Biochemist: The target is a carotenoid dehydrogenase from Vibrionaceae, possibly just one domain of it: MDLSKYQALIFDMDGTLIDSMPAHLGAWRRTCEAFGIPFDQEWLHSLGGMPTKKTARAIIERYQLDVQPQLLVETKFQYYEATEHKGVVIPATVDLLKQFRHEKKTAVGTGCIRRHADELLTMTELLPLLDAVVTASDVIRYKPEPDTFLLAAERVGVKPQDCVVFEDTNLGRQAALAAGMDCILVKNGELVEFTKA

The starting design is a 91-residue minibinder: RKLSPREERELRRAAKEQLALVIKAKELLRAGGEVTEEFKDTMYELAQHGADSDPIVHEAAFDIIQNLGNPPEDILEDLQFIQDHLEHKLA

Here is the predicted structure of the unmutated complex.
Amino acid sequence: MDLSKYQALIFDMDGTLIDSMPAHLGAWRRTCEAFGIPFDQEWLHSLGGMPTKKTARAIIERYQLDVQPQLLVETKFQYYEATEHKGVVIPATVDLLKQFRHEKKTAVGTGCIRRHADELLTMTELLPLLDAVVTASDVIRYKPEPDTFLLAAERVGVKPQDCVVFEDTNLGRQAALAAGMDCILVKNGELVEFTKA
Amino acid sequence: RKLSPREERELRRAAKEQLALVIKAKELLRAGGEVTEEFKDTMYELAQHGADSDPIVHEAAFDIIQNLGNPPEDILEDLQFIQDHLEHKLA
């Protein structure tokens, strides 16, 4: 994949630079233990990418539980917040970040809240490698609207057509294209698809 | 980490403001029977407010925004989830 024409590399965080799925599954395991619910890791892993609310509803439906969904979600977030190691780097994208950060602008554009993004980027030692970090706290409109990626490009001083976005979701790809930026999809820790704006 | 009394008051105030936005969103949807621009604006405000203080509110509001084509009764159920969480937090 030839990146020579781009002046900025803009990365999503979760699923693109950092894999937090093990921490989320660990939080669900502890939640299930606390409620006396069977923990089926493989099944829960297959629901990956679903909002926590919908995962909680799926658990309730599967085991016919008499519990309010928000209580499961609250408990899962408490265990997740208490988790010491919330994510590990994804080599394919992080290697590109490290390789090109001295000759290209680098940024993160994430749908996560600022506290979460700062925590993950700090514990993975990626924060110093980035020229800009744009989070949900910085924009009014979220993906698939282009606002997150447009602000990232603005902060590093690069025109959208000279940026490429790395993303793991279709909604994130839609946001990149709406911003006028090419997009490279990441799946299972690998670069899998290029989409021209 | 334990919150200071000031931090606790700020979080309770934020939760009350978020609850007001949820109630407004429910009223808008019930009155119109459809997703209006004012409903969308209210949901974006709720999601942004949650982004600063409550990841559960943020995630749930964002999910509604991504699924505005759902039947109004399903959207109302999702709003009720957020309301239940906030009322539990404020109890």
């Amino acid at each position: 994949m030839d990146l020579s024409k781009y002046q900025a590399l803009i990365f999503d965080m979760d699923g693109t630079l950092i894999d937090s799925m093990p921490a989320h599954l660990g939080a669900w395991r502890r939640t299930c233990e606390a409620f006396g619910i069977p923990f089926d890791q493989e099944w829960l892993h297959s629901l990956g990418g679903m909002p926590t609310k919908k995962t909680a509803r799926a658990i309730i439906e599967r085991y016919q539980l008499d519990v309010q969904p928000q209580l499961l979600v609250e408990t899962k977030f408490q265990y997740y917040e208490a988790t010491e190691h919330k994510g590990v780097v994804i080599p394919a994208t992080v290697d590109l970040l490290k390789q090109f950060r001295h000759e290209k602008k680098t940024a993160v554009g994430t749908g996560c809240i600022r506290r979460h993004a700062d925590e993950l980027l700090t514990m993975t030692e990626l924060l110093p490698l980035l020229d800009a970090v744009v989070t949900a706290s910085d924009v009014i409109r979220y993906k698939p609207e282009p606002d997150t990626f447009l602000l990232a490009a603005e902060r590093v001083g690069v025109k959208p057509q000279d940026c490429v976005v790395f993303e793991d979701t279709n909604l994130g790809r839609q946001a990149a294209l709406a911003a006028g930026m090419d997009c490279i999809l990441v799946k299972n820790g690998e670069l899998v698809e290029f989409t021209k704006a | 980490r334990k919150l200071s009394p000031r931090e606790e008051r700020e979080l309770r105030r934020a939760a009350k403001e978020q609850l007001a936005l949820v109630i407004k969103a429910k009223e808008l949807l019930r009155a119109g029977g459809e997703v209006t621009e004012e409903f969308k604006d209210t949901m974006y405000e709720l999601a942004q407010h949650g982004a600063d203080s409550d990841p559960i509110v943020h995630e749930a509001a964002f999910d509604i925004i991504q699924n505005l084509g759902n039947p109004p009764e399903d959207i109302l159920e999702d709003l009720q989830f957020i309301q239940d969480h906030l009322e539990h937090k404020l109890a």

Where do they meet?

Structural biologist: Binder helix 2 lies against the target loop carrying R141 and Y142. Helix 3 reaches target G111, I113, Y142, T52 and F77, while helix 4 meets basic K53 and R57 and the target helix around Q70 and E74. Every structure and every effect on binding here comes from computation, not experiment.

Biochemist: Each trial mutates the best design so far, the parent. What do I56W and H85Y do in trial 1?

Structural biologist: Binder I56 rests against target V73, E74 and F77, while H85 touches Q70 and hydrogen-bonds to E74. The pair ranks far worse, with no reliable placement on the target. Tryptophan may be too bulky here, though either mutation could be responsible.

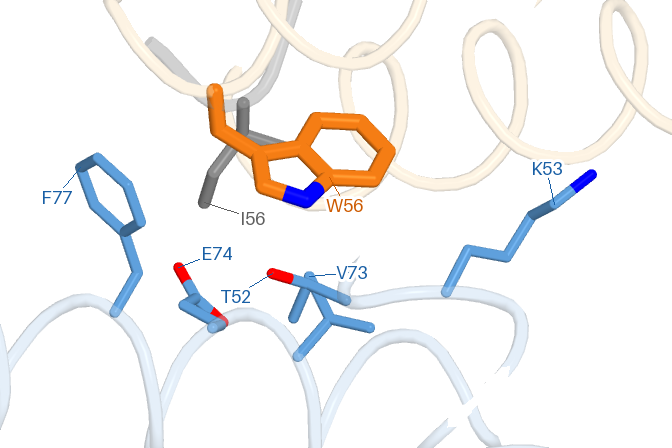
I56W beside target V73, E74 and F77, with the old side chain gray, the new one orange and target residues blue. The close-ups each come from a single predicted structure, whose polar contacts are dashed; the description keeps to bonds found in a majority of the models.

Biochemist: And trial 2, A51L with H85E?

Structural biologist: Binder A51 touches target I113, and H85 bonds to target E74. Predicted affinity is much lower, and the complex is too uncertain to read. Leucine might crowd its neighbors, and glutamate might repel E74.

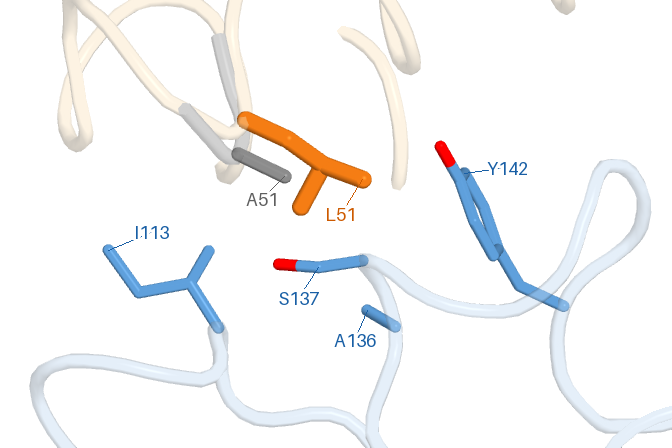
A51L among target I113, A136, S137 and Y142.

Biochemist: Trial 3 combines A47S and E59N. What happens?

Structural biologist: Binder A47 lies on target Y142; E59 touches target P51 and hydrogen-bonds to both the backbone and side chain of T52. These mutations are expected to hurt. S47 gains a hydrogen bond to Y142, and binder P55 and I65 pick up target I113 and Y142, respectively, but N59 has no lasting partner. Losing the hold on T52 probably outweighs the gains.

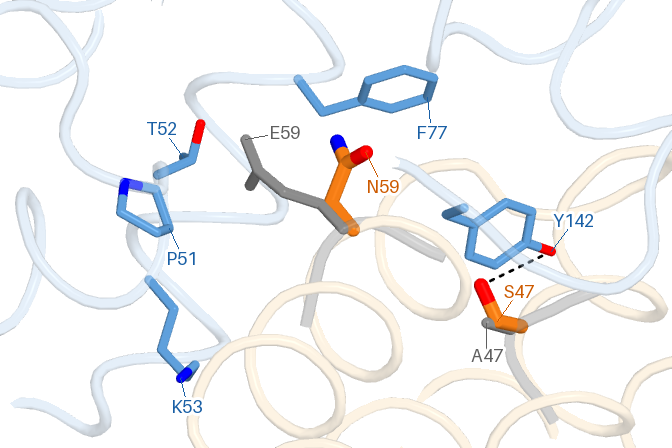
E59N and A47S with target P51, T52 and Y142.

Biochemist: What about Y44D, H58N and E59D in trial 4?

Structural biologist: Binder Y44 leans on target R141, and E59 holds T52. Binder H58 sits against I113 and Y142 and hydrogen-bonds to the G111 backbone. The variant ranks worse. D44 loses contact, N58 keeps only I113, D59 keeps only the T52 backbone bond, and binder A51 leaves I113. The smaller side chains seem to lack reach.

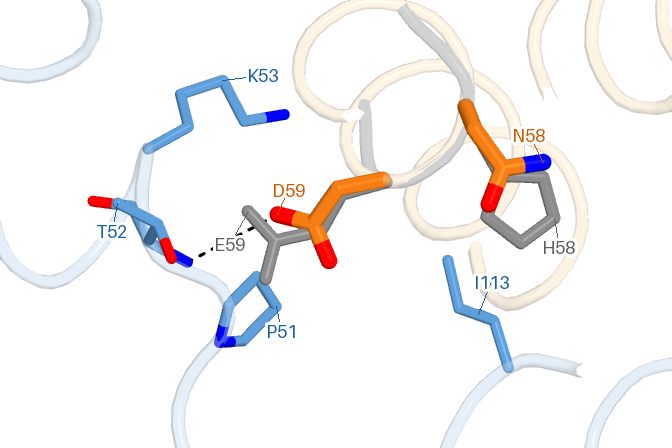
E59D and H58N near target T52 and I113, with the old binder superimposed on the new pose.

Biochemist: How does trial 5, A51V and H58Y, fare?

Structural biologist: Both old residues touch target I113, and H58 also meets G111 and Y142. Predicted affinity is higher, so this becomes the parent. V51 adds target A136 and S137, while Y58 keeps histidine's contacts, including the backbone bond, and adds A136. Fuller packing is a plausible reason, but neither mutation can be credited alone.

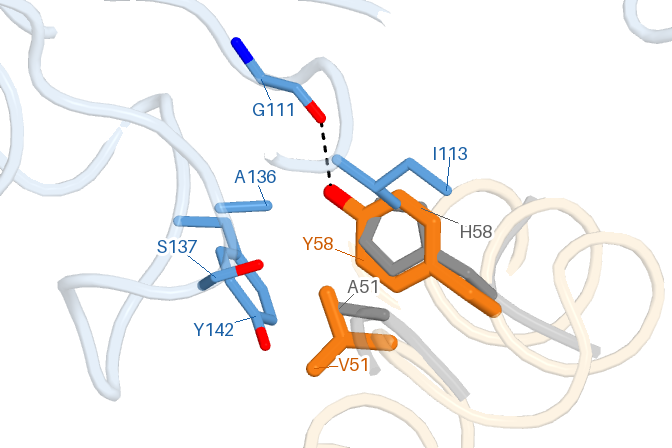
H58Y and A51V with target G111, I113, A136, S137 and Y142.

Biochemist: Trial 6 brings Y44K, P55S and N67R. What follows?

Structural biologist: Binder Y44 contacts target R141, P55 rests on target F77, and loop residue N67 grazes target K54. The combination is expected to hurt badly. K44 only brushes target I140, S55 makes glancing contacts around F77, and R67 puts positive charge near K54. Binder E77 also leaves target R57. Lost packing and repulsion may both contribute.

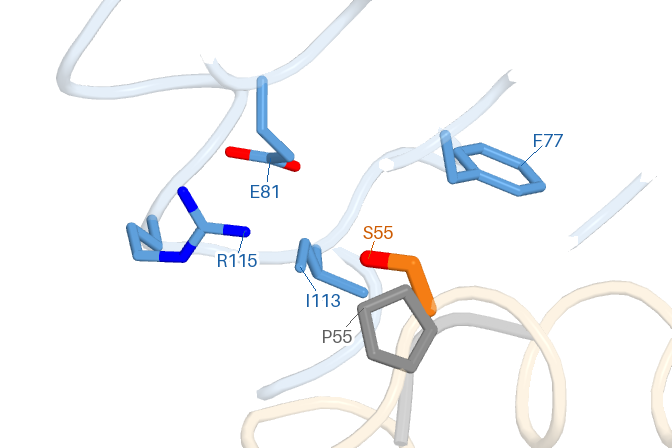
P55S near target F77, E81, I113 and R115.

Biochemist: And P55E with D78Y, in trial 7?

Structural biologist: Binder P55 sits on target F77, and D78 forms salt bridges with target K53 and R57. This ranks far below the parent, without a trustworthy pose. Tyrosine cannot replace those salt bridges, and glutamate probably suits an aromatic surface less than proline does.

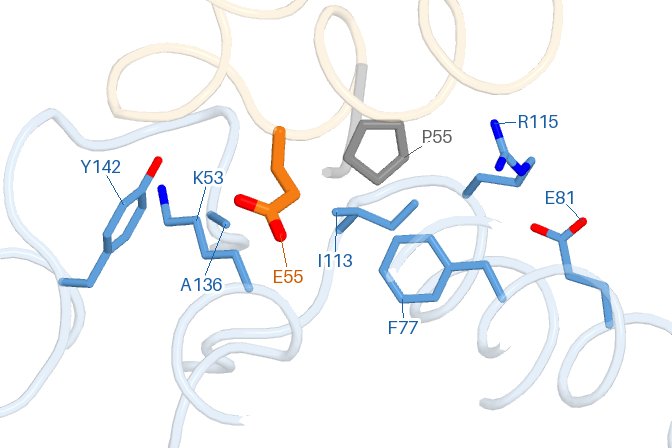
P55E with target F77, I113 and R115.

Biochemist: What do D78K and H88F do in trial 8?

Structural biologist: Binder D78 pairs with that same basic patch, while H88, further along helix 4, touches target L71 and hydrogen-bonds to E74. Predicted affinity falls sharply, and no dependable arrangement emerges. Lysine would face like charges, and phenylalanine cannot supply the hydrogen bond; either could explain it.

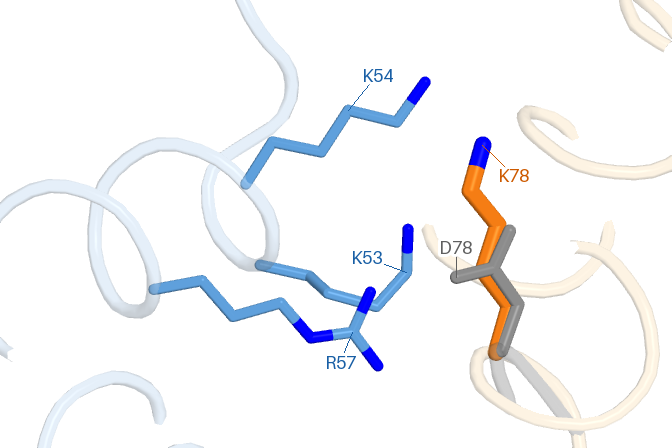
D78K near target K53, K54 and R57, with the variant overlaid on the parent's pose.

Biochemist: Trial 9 has T42I, F62R and E77R. How does it compare?

Structural biologist: Binder T42, in helix 2, has no steady partner. F62 lies on target Y142, and E77 rests against target R57, bonding to it through the binder backbone. The set is expected to help and becomes the parent. R62 keeps Y142 and adds a hydrogen bond to the target G111 backbone, while I42 stays out of contact. R77 still touches R57, but loses the bond and brings like charges together.

Arginine can lie along a ring while donating hydrogen bonds, so R62 is a plausible source of the gain, though it is not tested alone. The contacts suggest no benefit from the other mutations.

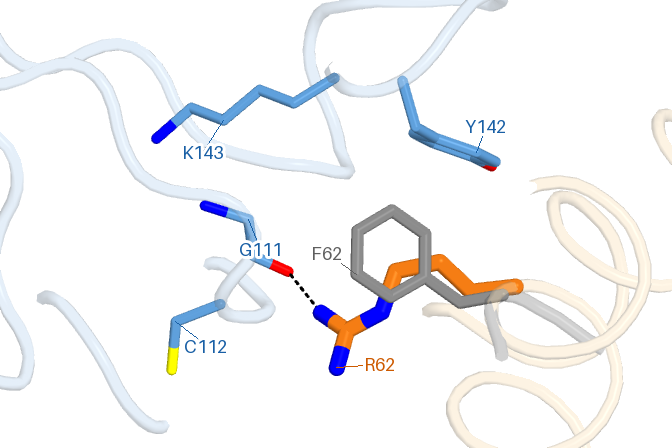
F62R beside target G111, C112, Y142 and K143.

Biochemist: What of trial 10, with Q48R, I56V and Y58R?

Structural biologist: Binder Q48 hydrogen-bonds to target Y142 and the V139 backbone. I56 covers target V73, E74 and F77, and Y58 meets G111, I113, A136 and Y142. The result ranks much worse, and its contacts cannot be assigned reliably. Valine may underfill its site, while the arginines may disrupt both bonding and aromatic packing.

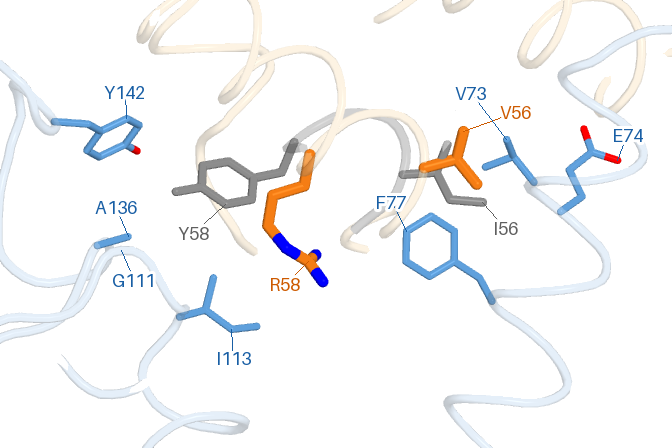
I56V and Y58R with target V73, F77, G111, I113 and Y142.

Biochemist: Trial 11 makes R62K, R77Y and H85Q. With what effect?

Structural biologist: Binder R62 engages target G111 and Y142, R77 lies against R57, and H85 meets Q70 and E74. Predicted affinity is far lower, with the binder's position unresolved. Lysine and glutamine can donate hydrogen bonds, but perhaps not in the geometry needed. The tyrosine could also be at fault.

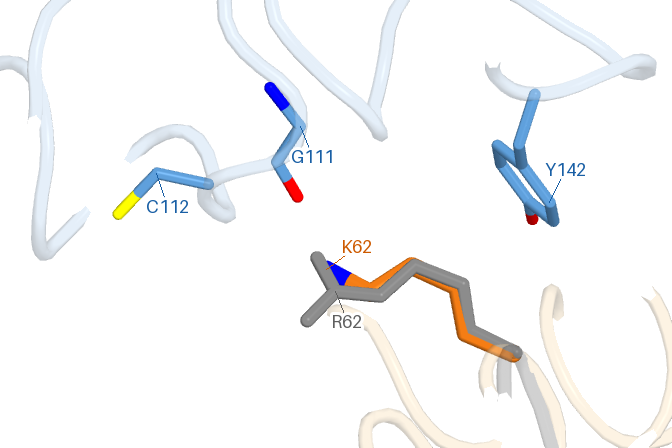
R62K near target G111, C112 and Y142, with the variant placed on the parent's pose.

Biochemist: And trial 12, V51Y plus D63T?

Structural biologist: In this parent, binder V51 touches target A136 and S137, while D63 touches target P51 and forms a salt bridge with K53. The pair is expected to hurt greatly and yields no convincing complex. Tyrosine may be too large, as leucine may be in trial 2, and threonine removes the charge that complements K53.

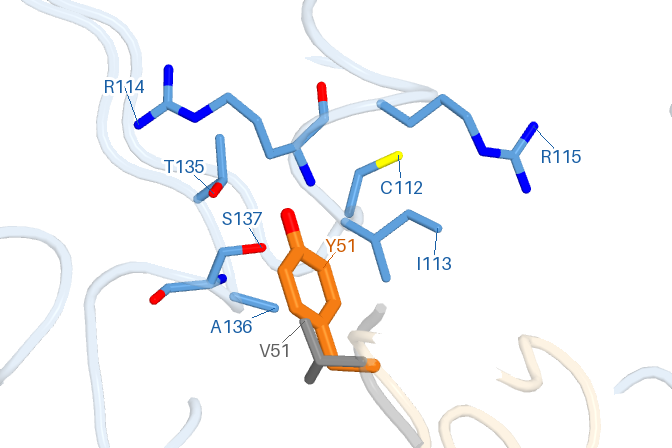
V51Y near target I113, A136 and S137, with the variant superimposed on the parent's pose.

Biochemist: How about E59Q, R77Q and F81Y in trial 13?

Structural biologist: Binder E59 bonds to target T52, R77 touches R57, and F81 nestles among target K53, P69, Q70 and V73. This ranks far worse, with no pose firm enough to interpret. Glutamine may be a poorer partner for T52, or the added hydroxyl may be hard to bury. Any relief of repulsion at R57 apparently fails to compensate.

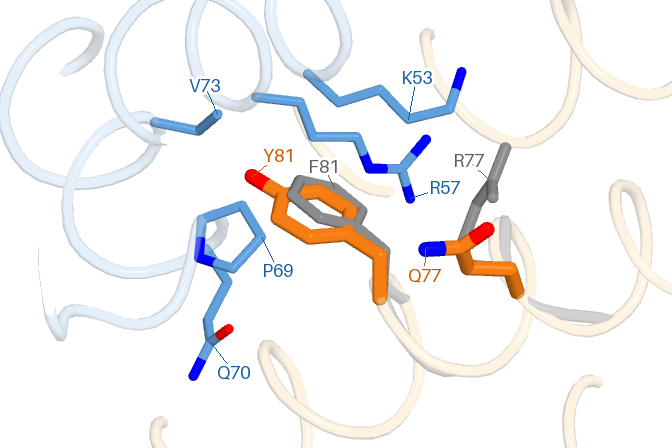
F81Y and R77Q with target K53, R57, P69, Q70 and V73, the variant overlaid on the parent's pose.

Biochemist: Trial 14 pairs V51A with Y58F. What changes?

Structural biologist: Binder V51 meets target A136 and S137; Y58 bonds to G111 and lies against I113, A136 and Y142. Predicted affinity is about the same, so the parent stays. F58 keeps the packing without the hydrogen bond, A51 only skims I113 and S137, and binder Q48 loses its bond to Y142. The ring may therefore matter more than its hydroxyl or the valine, although opposing effects could cancel.

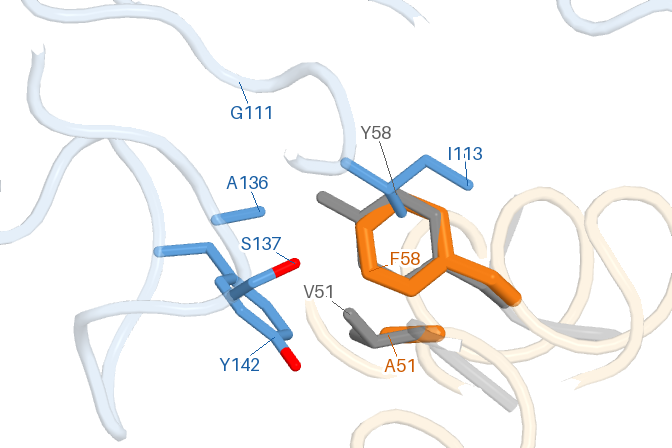
Y58F and V51A among target G111, I113, A136, S137 and Y142.

Biochemist: What do I65R and D84E do in trial 15?

Structural biologist: Binder I65 rests on target Y142, and D84 touches target Q70. The variant ranks much worse. E84 still touches Q70, but R65 finds no stable partner. Lost nonpolar packing on Y142 looks the likelier cause, though the mutations are not separated.

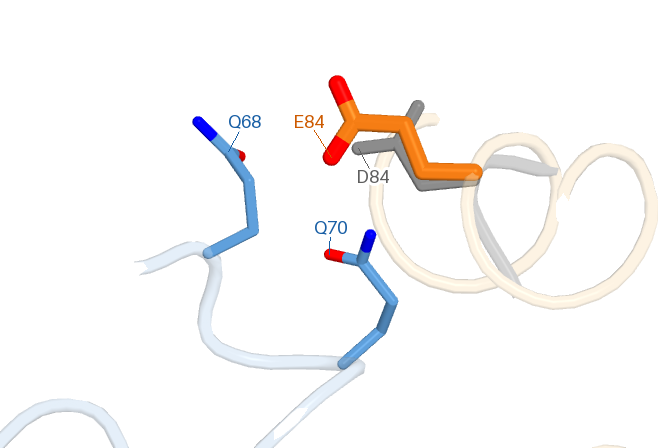
D84E beside target Q68 and Q70.

Biochemist: Which design is best overall?

Structural biologist: The one from trial 9, carrying T42I, A51V, H58Y, F62R and E77R. It ranks far better than the start, and its interface is predicted with confidence.

Its sequence is: RKLSPREERELRRAAKEQLALVIKAKELLRAGGEVTEEFKDIMYELAQHGVDSDPIVYEAARDIIQNLGNPPEDILRDLQFIQDHLEHKLA

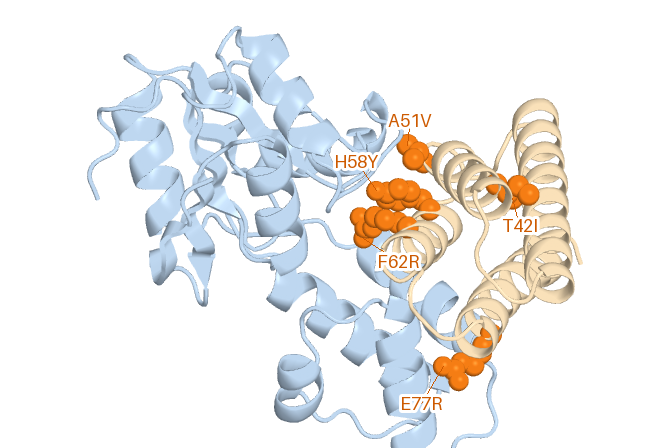
The final complex, with the target pale blue, the binder pale orange and side chains that differ from the start as orange spheres.

Biochemist: So what does this target want from a binder?

Structural biologist: The predictions favor close packing around target I113, A136 and Y142. On the binder, that means tyrosine or phenylalanine at 58, compact valine or alanine at 51, and nonpolar I65, with R62 reaching the target G111 backbone. Binder Y44 and Q48 hold the loop bearing Y142.

They also favor keeping binder P55, I56 and F81 over the target's V73 and F77 surface, E59 bonded to T52, acidic D63 and D78 facing the K53 and R57 patch, and H85 and H88 bonded to E74. Binder I42 and R77 are carried along without a demonstrated benefit.

They disfavor large residues at binder 51, loss of the ring at 44 or 58, polar replacements at 55 or 65, and removal of the acids at 59, 63 or 78. Because every trial changes several residues together, each of these preferences remains an inference.